# Mutating a minibinder against FlgD

The target is the flagellar hook assembly protein FlgD from Buchnera aphidicola.

Target sequence: MNILDNNLINNNTYISNNNEIYLKKNNELNSKNNFLKLLIAQIKNQDPIDPIKNTDITSLLTQIENTNDIKKVNDTLLHISENSNNLTLAQTSEIIGHGVLFPSYQIEHDNSKDNIFGVYLSEDTTFADATISDKDGKIIFFKDLSNFKAGVHQFKWDDSYDKDIKILDGMYNINVNARNDKKLIFCQPLVYGMVDGIINVDNNKKMADLGKFGLIELNSIKKIF

Starting binder: SNRERRRLLRELRRASRRAIRRVRRALRRLAEIEGADPEAKEIAREYLELHLEAYEELYEEAQ

The two are predicted to dock like this:
């Protein structure tokens, strides 16, 4: 699973090493632009003896901020960073009808198909496990994740725990616990869902409609099938 | 797609080159502003130089 082992996560999505540079640059430039706005406000709100002198500076900085050439760099970086996680605003409608892995503590079992789950690990593990339990808390599936590398990992939910247990269709609880030596590390169970649609929410934020799992942010998707 | 990625990188390279020219011009114009607060002028210079460095890096990376 080479993609999972090479996963570098900033927004909980797959990002290649080549595209990581452009994502970092986009964040860096956005931070500089926000600082510029604060700087302009500070210069304008000073009560100096001659505030007109600083107006030439603020006008120059504002012209640079509004220049089409500068805006084009920022826009292009955003488009590259969106493409680097296999999802962009221009391509979000293409995930309709695809399966995804996303964070959830509830998982569905369906005997008519392969059942899969995933795990996100923020750091390498020395001790870790994934468990699936029924409504009463009885553990029906167990996976040892000790000595796993950081990243996203995918597994089949088969009967490897006990061959004689038949798992009924329905919803189950899934949980992941992970440590690096004695330190608890951040981890998330990931579950499979089908994208039924894309819904625009305010401020041009797009959400994936996963039917019974509800709406999730596109940024939370860890894998697309 | 690889085709779309290559198109975006070409756009980035061209936009970065134009941004470099714009920031270099702005640095020259800033140096010619007289009578302004020296601290504000130095802060603006540092801001522009950081942007210039970033655009130069982008221009080289987007090859």
């Amino acid at each position: 699973m080479n993609i999972l082992d090479n996963n570098l996560i900033n927004n909980n999505t797959y990002i290649s090493n080549n595209n990581e540079i452009y994502l970092k640059k986009n964040n860096e430039l956005n931070s500089k632009n926000n600082f510029l706005k604060l700087l302009i406000a500070q210069i304008k709100n000073q009560d100096p003896i001659d505030p007109i002198k600083n107006t030439d500076i603020t006008s120059l900085l504002t012209q640079i901020e509004n220049t089409n050439d500068i805006k084009k760099v920022n826009d292009t970086l955003l488009h590259i960073s969106e493409n680097s996680n296999n999802l962009t605003l221009a391509q979000t409608s293409e995930i309709i009808g695809h399966g995804v892995l996303f964070p959830s503590y509830q998982i569905e079992h369906d005997n008519s198909k392969d059942n899969i789950f995933g795990v996100y690990l923020s750091e390498d593990t020395t001790f870790a496990d994934a468990t699936i339990s029924d409504k009463d808390g009885k553990i029906i599936f167990f996976k040892d994740l000790s000595n796993f590398k950081a990243g996203v990992h995918q597994f089949k939910w088969d009967d490897s725990y006990d061959k004689d247990i038949k798992i009924l269709d329905g919803m189950y609880n899934i949980n992941v616990n992970a440590r690096n030596d004695k330190k608890l590390i951040f981890c998330q169970p990931l579950v499979y869902g089908m994208v039924d649609g894309i819904i625009n929410v305010d401020n041009n934020k797009k959400m994936a409609d996963l039917g019974k799992f509800g709406l999730i942010e596109l940024n939370s998707i860890k894998k697309i099938f | 797609s690889n085709r779309e990625r290559r198109r975006l990188l070409r756009e980035l390279r061209r936009a970065s080159r134009r941004a470099i020219r714009r920031v270099r011009r702005a640095l020259r114009r800033l140096a010619e502003i007289e009578g302004a607060d020296p601290e504000a002028k130095e802060i603006a210079r540092e801001y522009l130089e950081l942007h210039l460095e970033a655009y130069e890096e982008l221009y080289e990376e987007a090859q």

All structures and binding effects here are computed, so experiments might tell a different story.

## Trial 1: L8V/I33F

Q: Binder L8 rests against FlgD's H79 and I80, and loop residue I33 against FlgD's D56 and I57. What verdict would you give L8V/I33F?

A: Unfavourable; predicted binding goes down. No reliable pose emerges. Valine may be too short or phenylalanine too bulky, but their effects can't be separated.

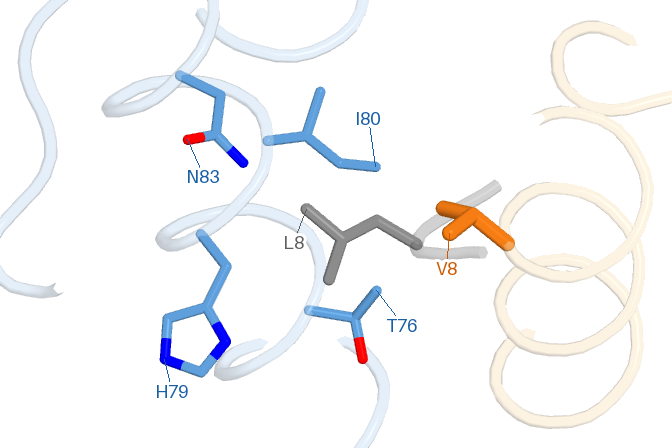
L8V overlaid on the earlier pose near FlgD's H79 and I80, with the old side chain gray, the new one orange and target residues blue. Here and below, any dashes link polar atoms that lie close in one sampled model; the description keeps to bonds found in a majority of the models.

## Trial 2: L50E/A54F

Q: On binder helix 2, L50 grazes FlgD's K32, and A54 grazes FlgD's K25 and L29. Could L50E/A54F weaken the interaction?

A: Unlikely; it is predicted to strengthen it, and this becomes the running best. F54 lies against FlgD's K25, E28, L29 and K32, while binder E50 stays peripheral. The ring plausibly helps by covering leucine and the charged residues' hydrocarbon stems, though neither mutation is tested alone.

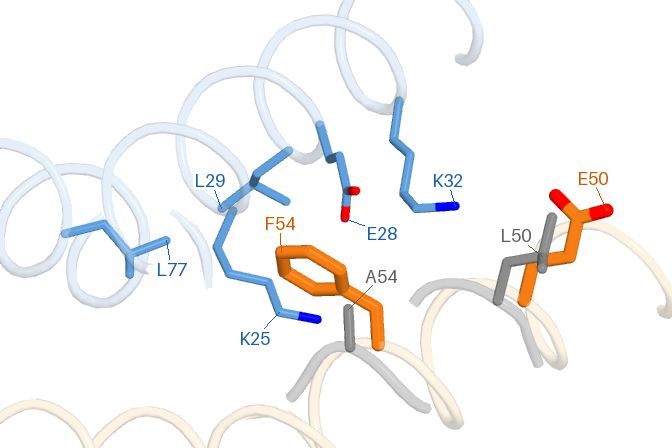
A54F and L50E with FlgD's K25, E28, L29 and K32.

## Trial 3: L9I/S16T

Q: On binder helix 1, L9 meets FlgD's Y22, and S16 brushes FlgD's V73. Is L9I/S16T something I'd regret ordering?

A: No, predicted binding improves, and both mutations carry forward. The contacts are unchanged and don't explain the gain.

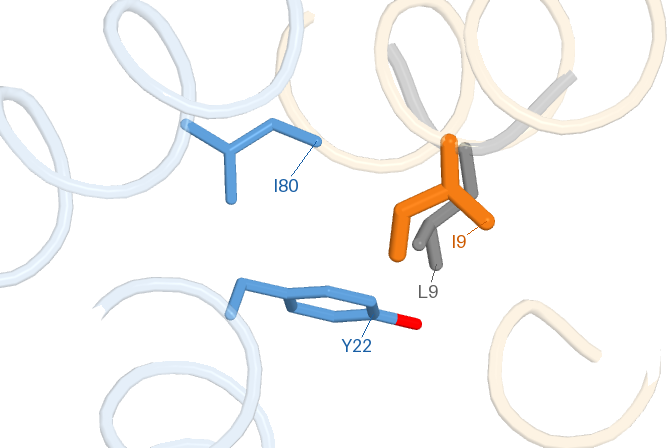
L9I beside FlgD's Y22 and I80.

## Trial 4: I33M

Q: The binder's I33 leans on FlgD's D56 and I57. What's the verdict on I33M?

A: Unfavourable; modelled binding drops. Methionine keeps both partners and reaches FlgD's L60, but binder A40 loses FlgD's I43. Extra reach may not repay the cost of ordering a more flexible side chain in this design.

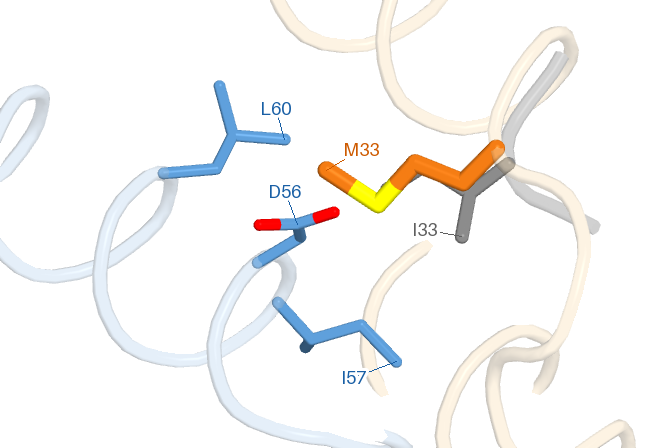
I33M with FlgD's D56, I57 and L60.

## Trial 5: G35A/A44P

Q: In the binder, loop residue G35 skims FlgD's K53, and helix 2's A44 contacts FlgD's L61. Could G35A/A44P weaken binding?

A: Yes, the predicted loss is large, with no trustworthy pose. Proline lacks the backbone hydrogen a helix needs, making it a likely culprit, though replacing glycine could also strain the loop.

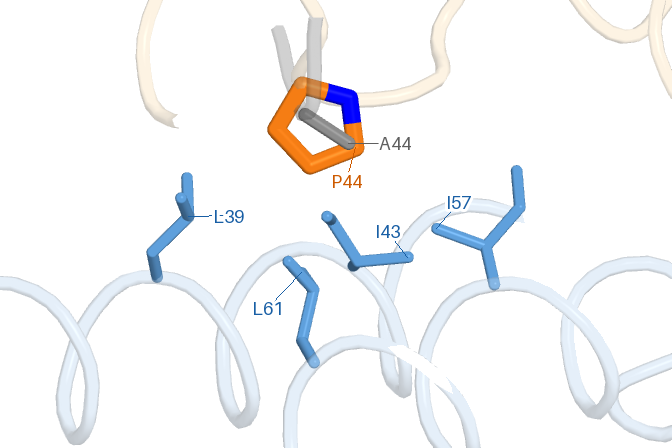
A44P overlaid on the earlier pose near FlgD's I57 and L61.

## Trial 6: A15S

Q: A15, on binder helix 1, sits against FlgD's K72 and V73. Would I regret ordering A15S?

A: Not really; predicted binding is about the same, so the running best stands. Serine keeps both contacts and seems small enough to fit.

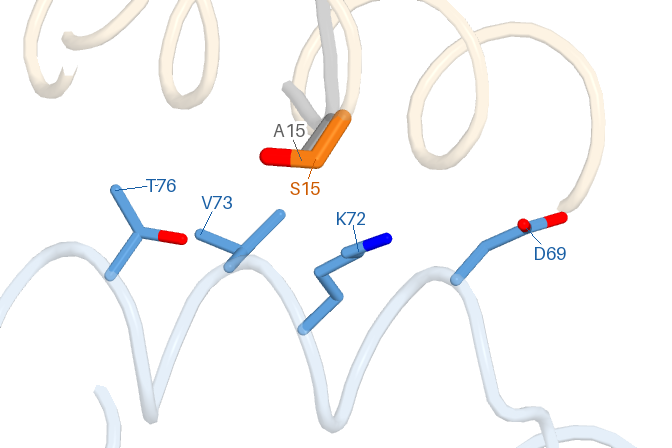
A15S beside FlgD's K72 and V73.

## Trial 7: L8K/R22E

Q: On binder helix 1, L8 touches FlgD's H79 and I80, and R22 forms a salt bridge with FlgD's D69. How would you judge L8K/R22E?

A: Neutral; computed binding is roughly flat, and neither mutation is kept. K8 retains leucine's partners, probably through its hydrocarbon stem. E22 touches FlgD's T67 but trades the bridge for a like charge near D69. The contacts don't explain why this is tolerated.

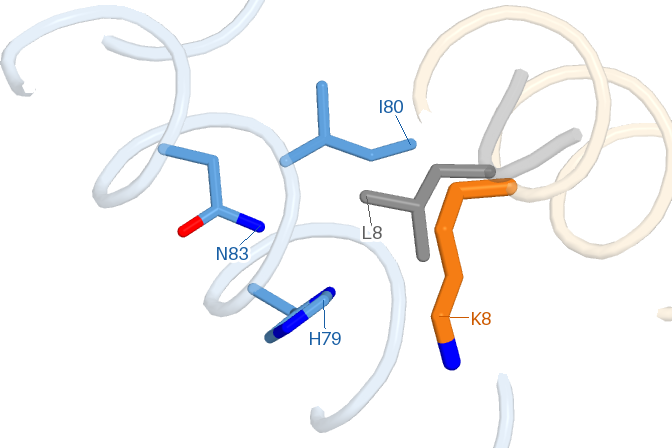
L8K with FlgD's H79, I80 and N83.

## Trial 8: L12M/I43Q

Q: Binder L12, on helix 1, nestles among FlgD's Y22, T76, L77 and I80. Binder I43, on helix 2, meets FlgD's L39. Could L12M/I43Q weaken the interaction?

A: Yes, predicted binding falls sharply, and the binder's placement is uncertain. Methionine may fit the cluster poorly, or polar glutamine may spoil a hydrophobic contact.

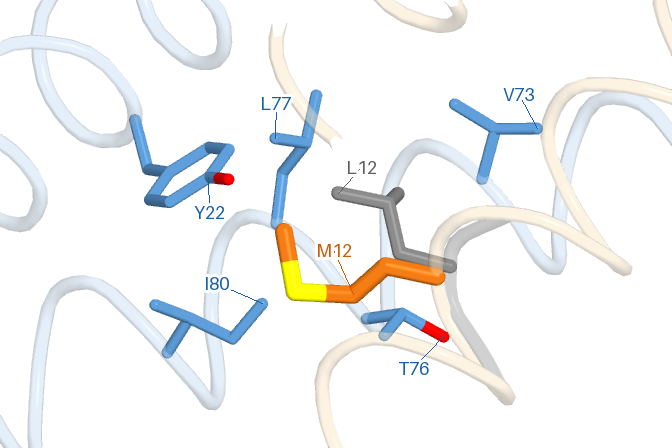
L12M overlaid on the earlier pose among FlgD's Y22, T76, L77 and I80.

## Trial 9: A15D/A44I

Q: Binder A15 contacts FlgD's K72 and V73, and binder A44 contacts FlgD's L61. Is A15D/A44I an order I'd regret?

A: Probably; modelled binding gets much worse. I44 reaches FlgD's I43, I57 and L61, but D15 loses FlgD's V73, and binder E11 loses its salt bridge to FlgD's K72. Burying aspartate's charge could be costly, as could wedging isoleucine into alanine's space.

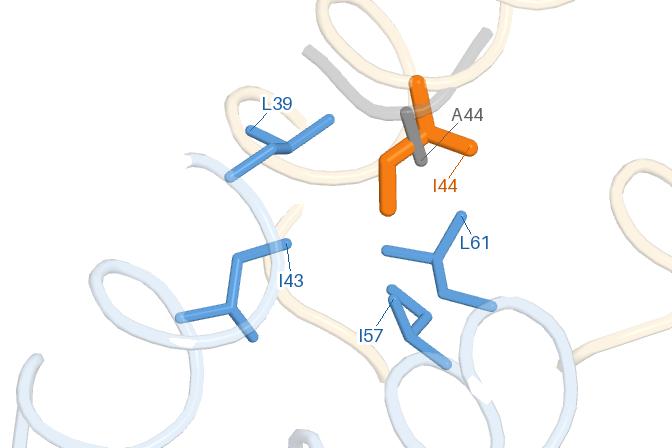
A44I among FlgD's L39, I43, I57 and L61.

## Trial 10: E4Q/I33K

Q: E4, early in binder helix 1, hardly reaches FlgD's N83, while binder I33 covers FlgD's D56 and I57. What verdict does E4Q/I33K get?

A: Strongly unfavourable; predicted binding plunges, leaving no dependable pose. Since E4 is peripheral, losing the hydrophobic isoleucine seems the likelier cause, even with a target aspartate nearby for lysine.

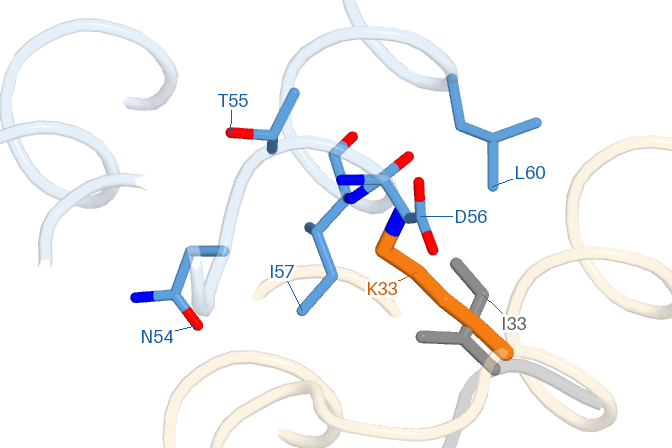
I33K overlaid on the earlier pose near FlgD's D56 and I57.

## Trial 11: L12I/F54L

Q: Binder L12 sits among FlgD's Y22, T76, L77 and I80, and binder F54 spans FlgD's K25, E28, L29 and K32. Could L12I/F54L weaken binding?

A: Yes, severely in the prediction, and no convincing pose appears. Both replacements are hydrophobic, which suggests that shape matters: isoleucine branches nearer the backbone, and leucine lacks the ring's broad face.

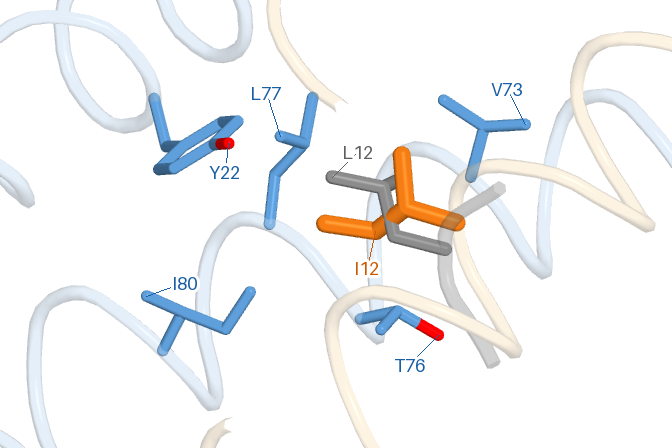
L12I among FlgD's Y22, V73, T76, L77 and I80.

## Trial 12: H51L

Q: H51, on binder helix 2, lies against FlgD's K32. Would I regret ordering H51L?

A: No, predicted binding improves, and H51L joins the running best. Leucine only brushes FlgD's L29, K32 and I64, while binder Y47 gains packing against that lysine. A nonpolar residue may suit these surroundings or let the tyrosine settle, although binder R29 and L30 lose contact with FlgD's L60.

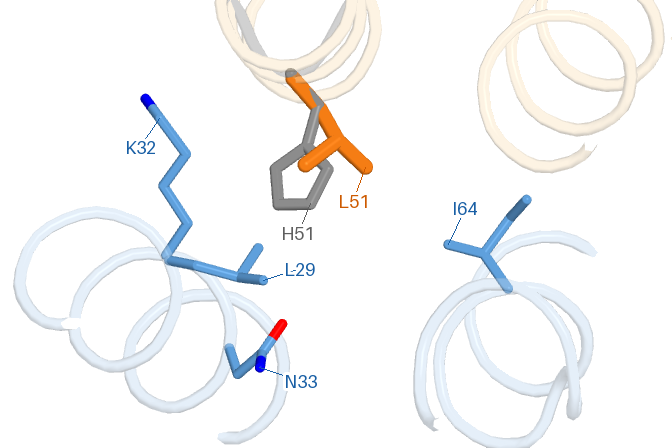
H51L with FlgD's L29, K32, N33 and I64.

## Trial 13: A15S

Q: Binder A15 still touches FlgD's K72 and V73. With H51L in place, what's the verdict on A15S?

A: Neutral; predicted binding is essentially flat, and alanine stays. Serine again keeps the same partners, its hydroxyl adding no evident benefit.

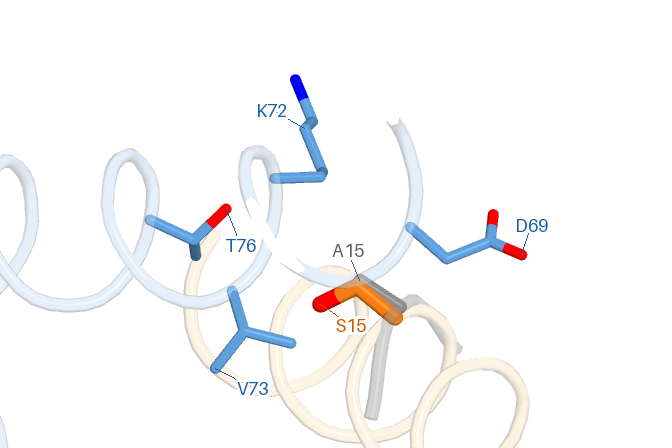
A15S near FlgD's D69, K72, V73 and T76.

## Trial 14: A15S/I33M

Q: Binder A15 meets FlgD's K72 and V73, and binder I33 meets FlgD's D56 and I57. Could A15S/I33M weaken the interaction?

A: Unlikely; it is expected to stay similar, and the running best is unchanged. Both positions keep their partners, and binder M33, R29 and L30 all pick up FlgD's L60. Unlike in trial 4, binder A40 keeps its contact, so methionine's cost may depend on the surrounding sequence.

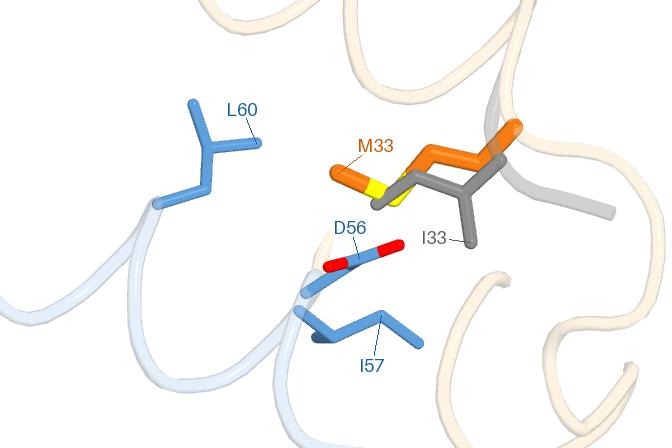
I33M beside FlgD's D56, I57 and L60.

## Trial 15: L30A/A40G

Q: L30 on binder helix 1 touches FlgD's I57, and A40 on helix 2 touches FlgD's I43. Would I regret L30A/A40G?

A: Probably; computed binding is far worse. The binder shifts position, leaving A30 grazing FlgD's L77 and G40 without a consistent partner. Trimming both side chains likely removes hydrophobic support, and glycine may loosen the helix.

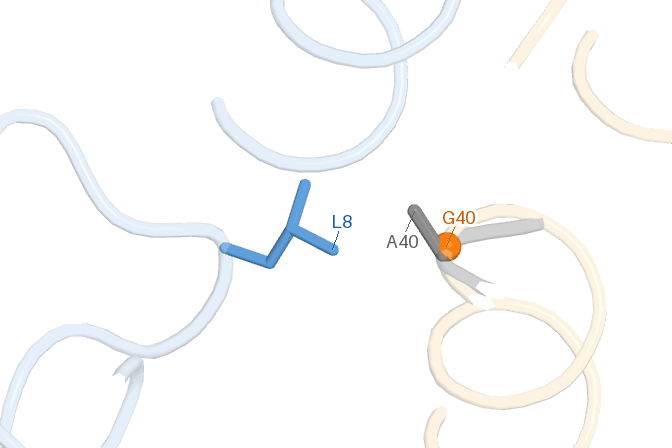
A40G near FlgD's L8, with the old binder overlaid on the new pose.

## What FlgD wants from a binder

The best design overall carries L9I/S16T/L50E/H51L/A54F. It is predicted to bind far better than the start, with a confidently modelled interface.

Final binder: SNRERRRLIRELRRATRRAIRRVRRALRRLAEIEGADPEAKEIAREYLEELLEFYEELYEEAQ

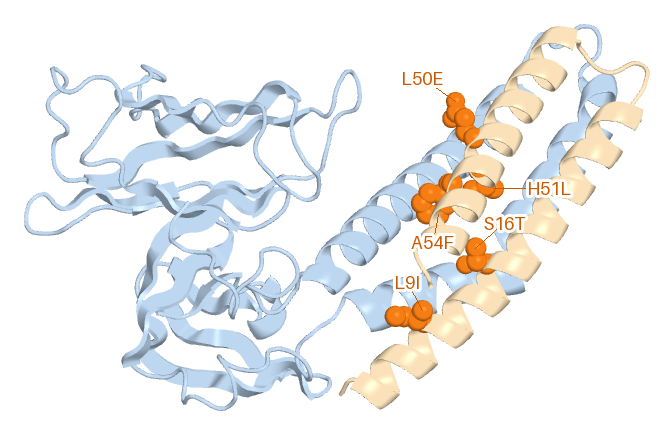
The final complex, with FlgD pale blue, the binder pale orange and side chains that differ from the start as orange spheres.

The predictions favor well-fitted hydrophobic residues along both binder helices. Keep leucine at 12 for FlgD's Y22, V73, T76, L77 and I80, and phenylalanine at 54 across FlgD's K25 to K32, with binder L51 and Y47 nearby. Around the binder's loop, L30 and I33 cover FlgD's I57, while A40, I43 and A44 meet FlgD's I43, L39 and L61, respectively. Binder position 15 suits small, uncharged alanine or serine. Binder R18 and R22 pair with FlgD's D69, though the R22 bridge appears dispensable.

The predictions disfavor charge at binder positions 15 and 33, proline or bulk at 44, polarity at 43, reshaping 12 and 54, and trimming 30 and 40. These warnings come from paired mutations, so individual blame remains uncertain.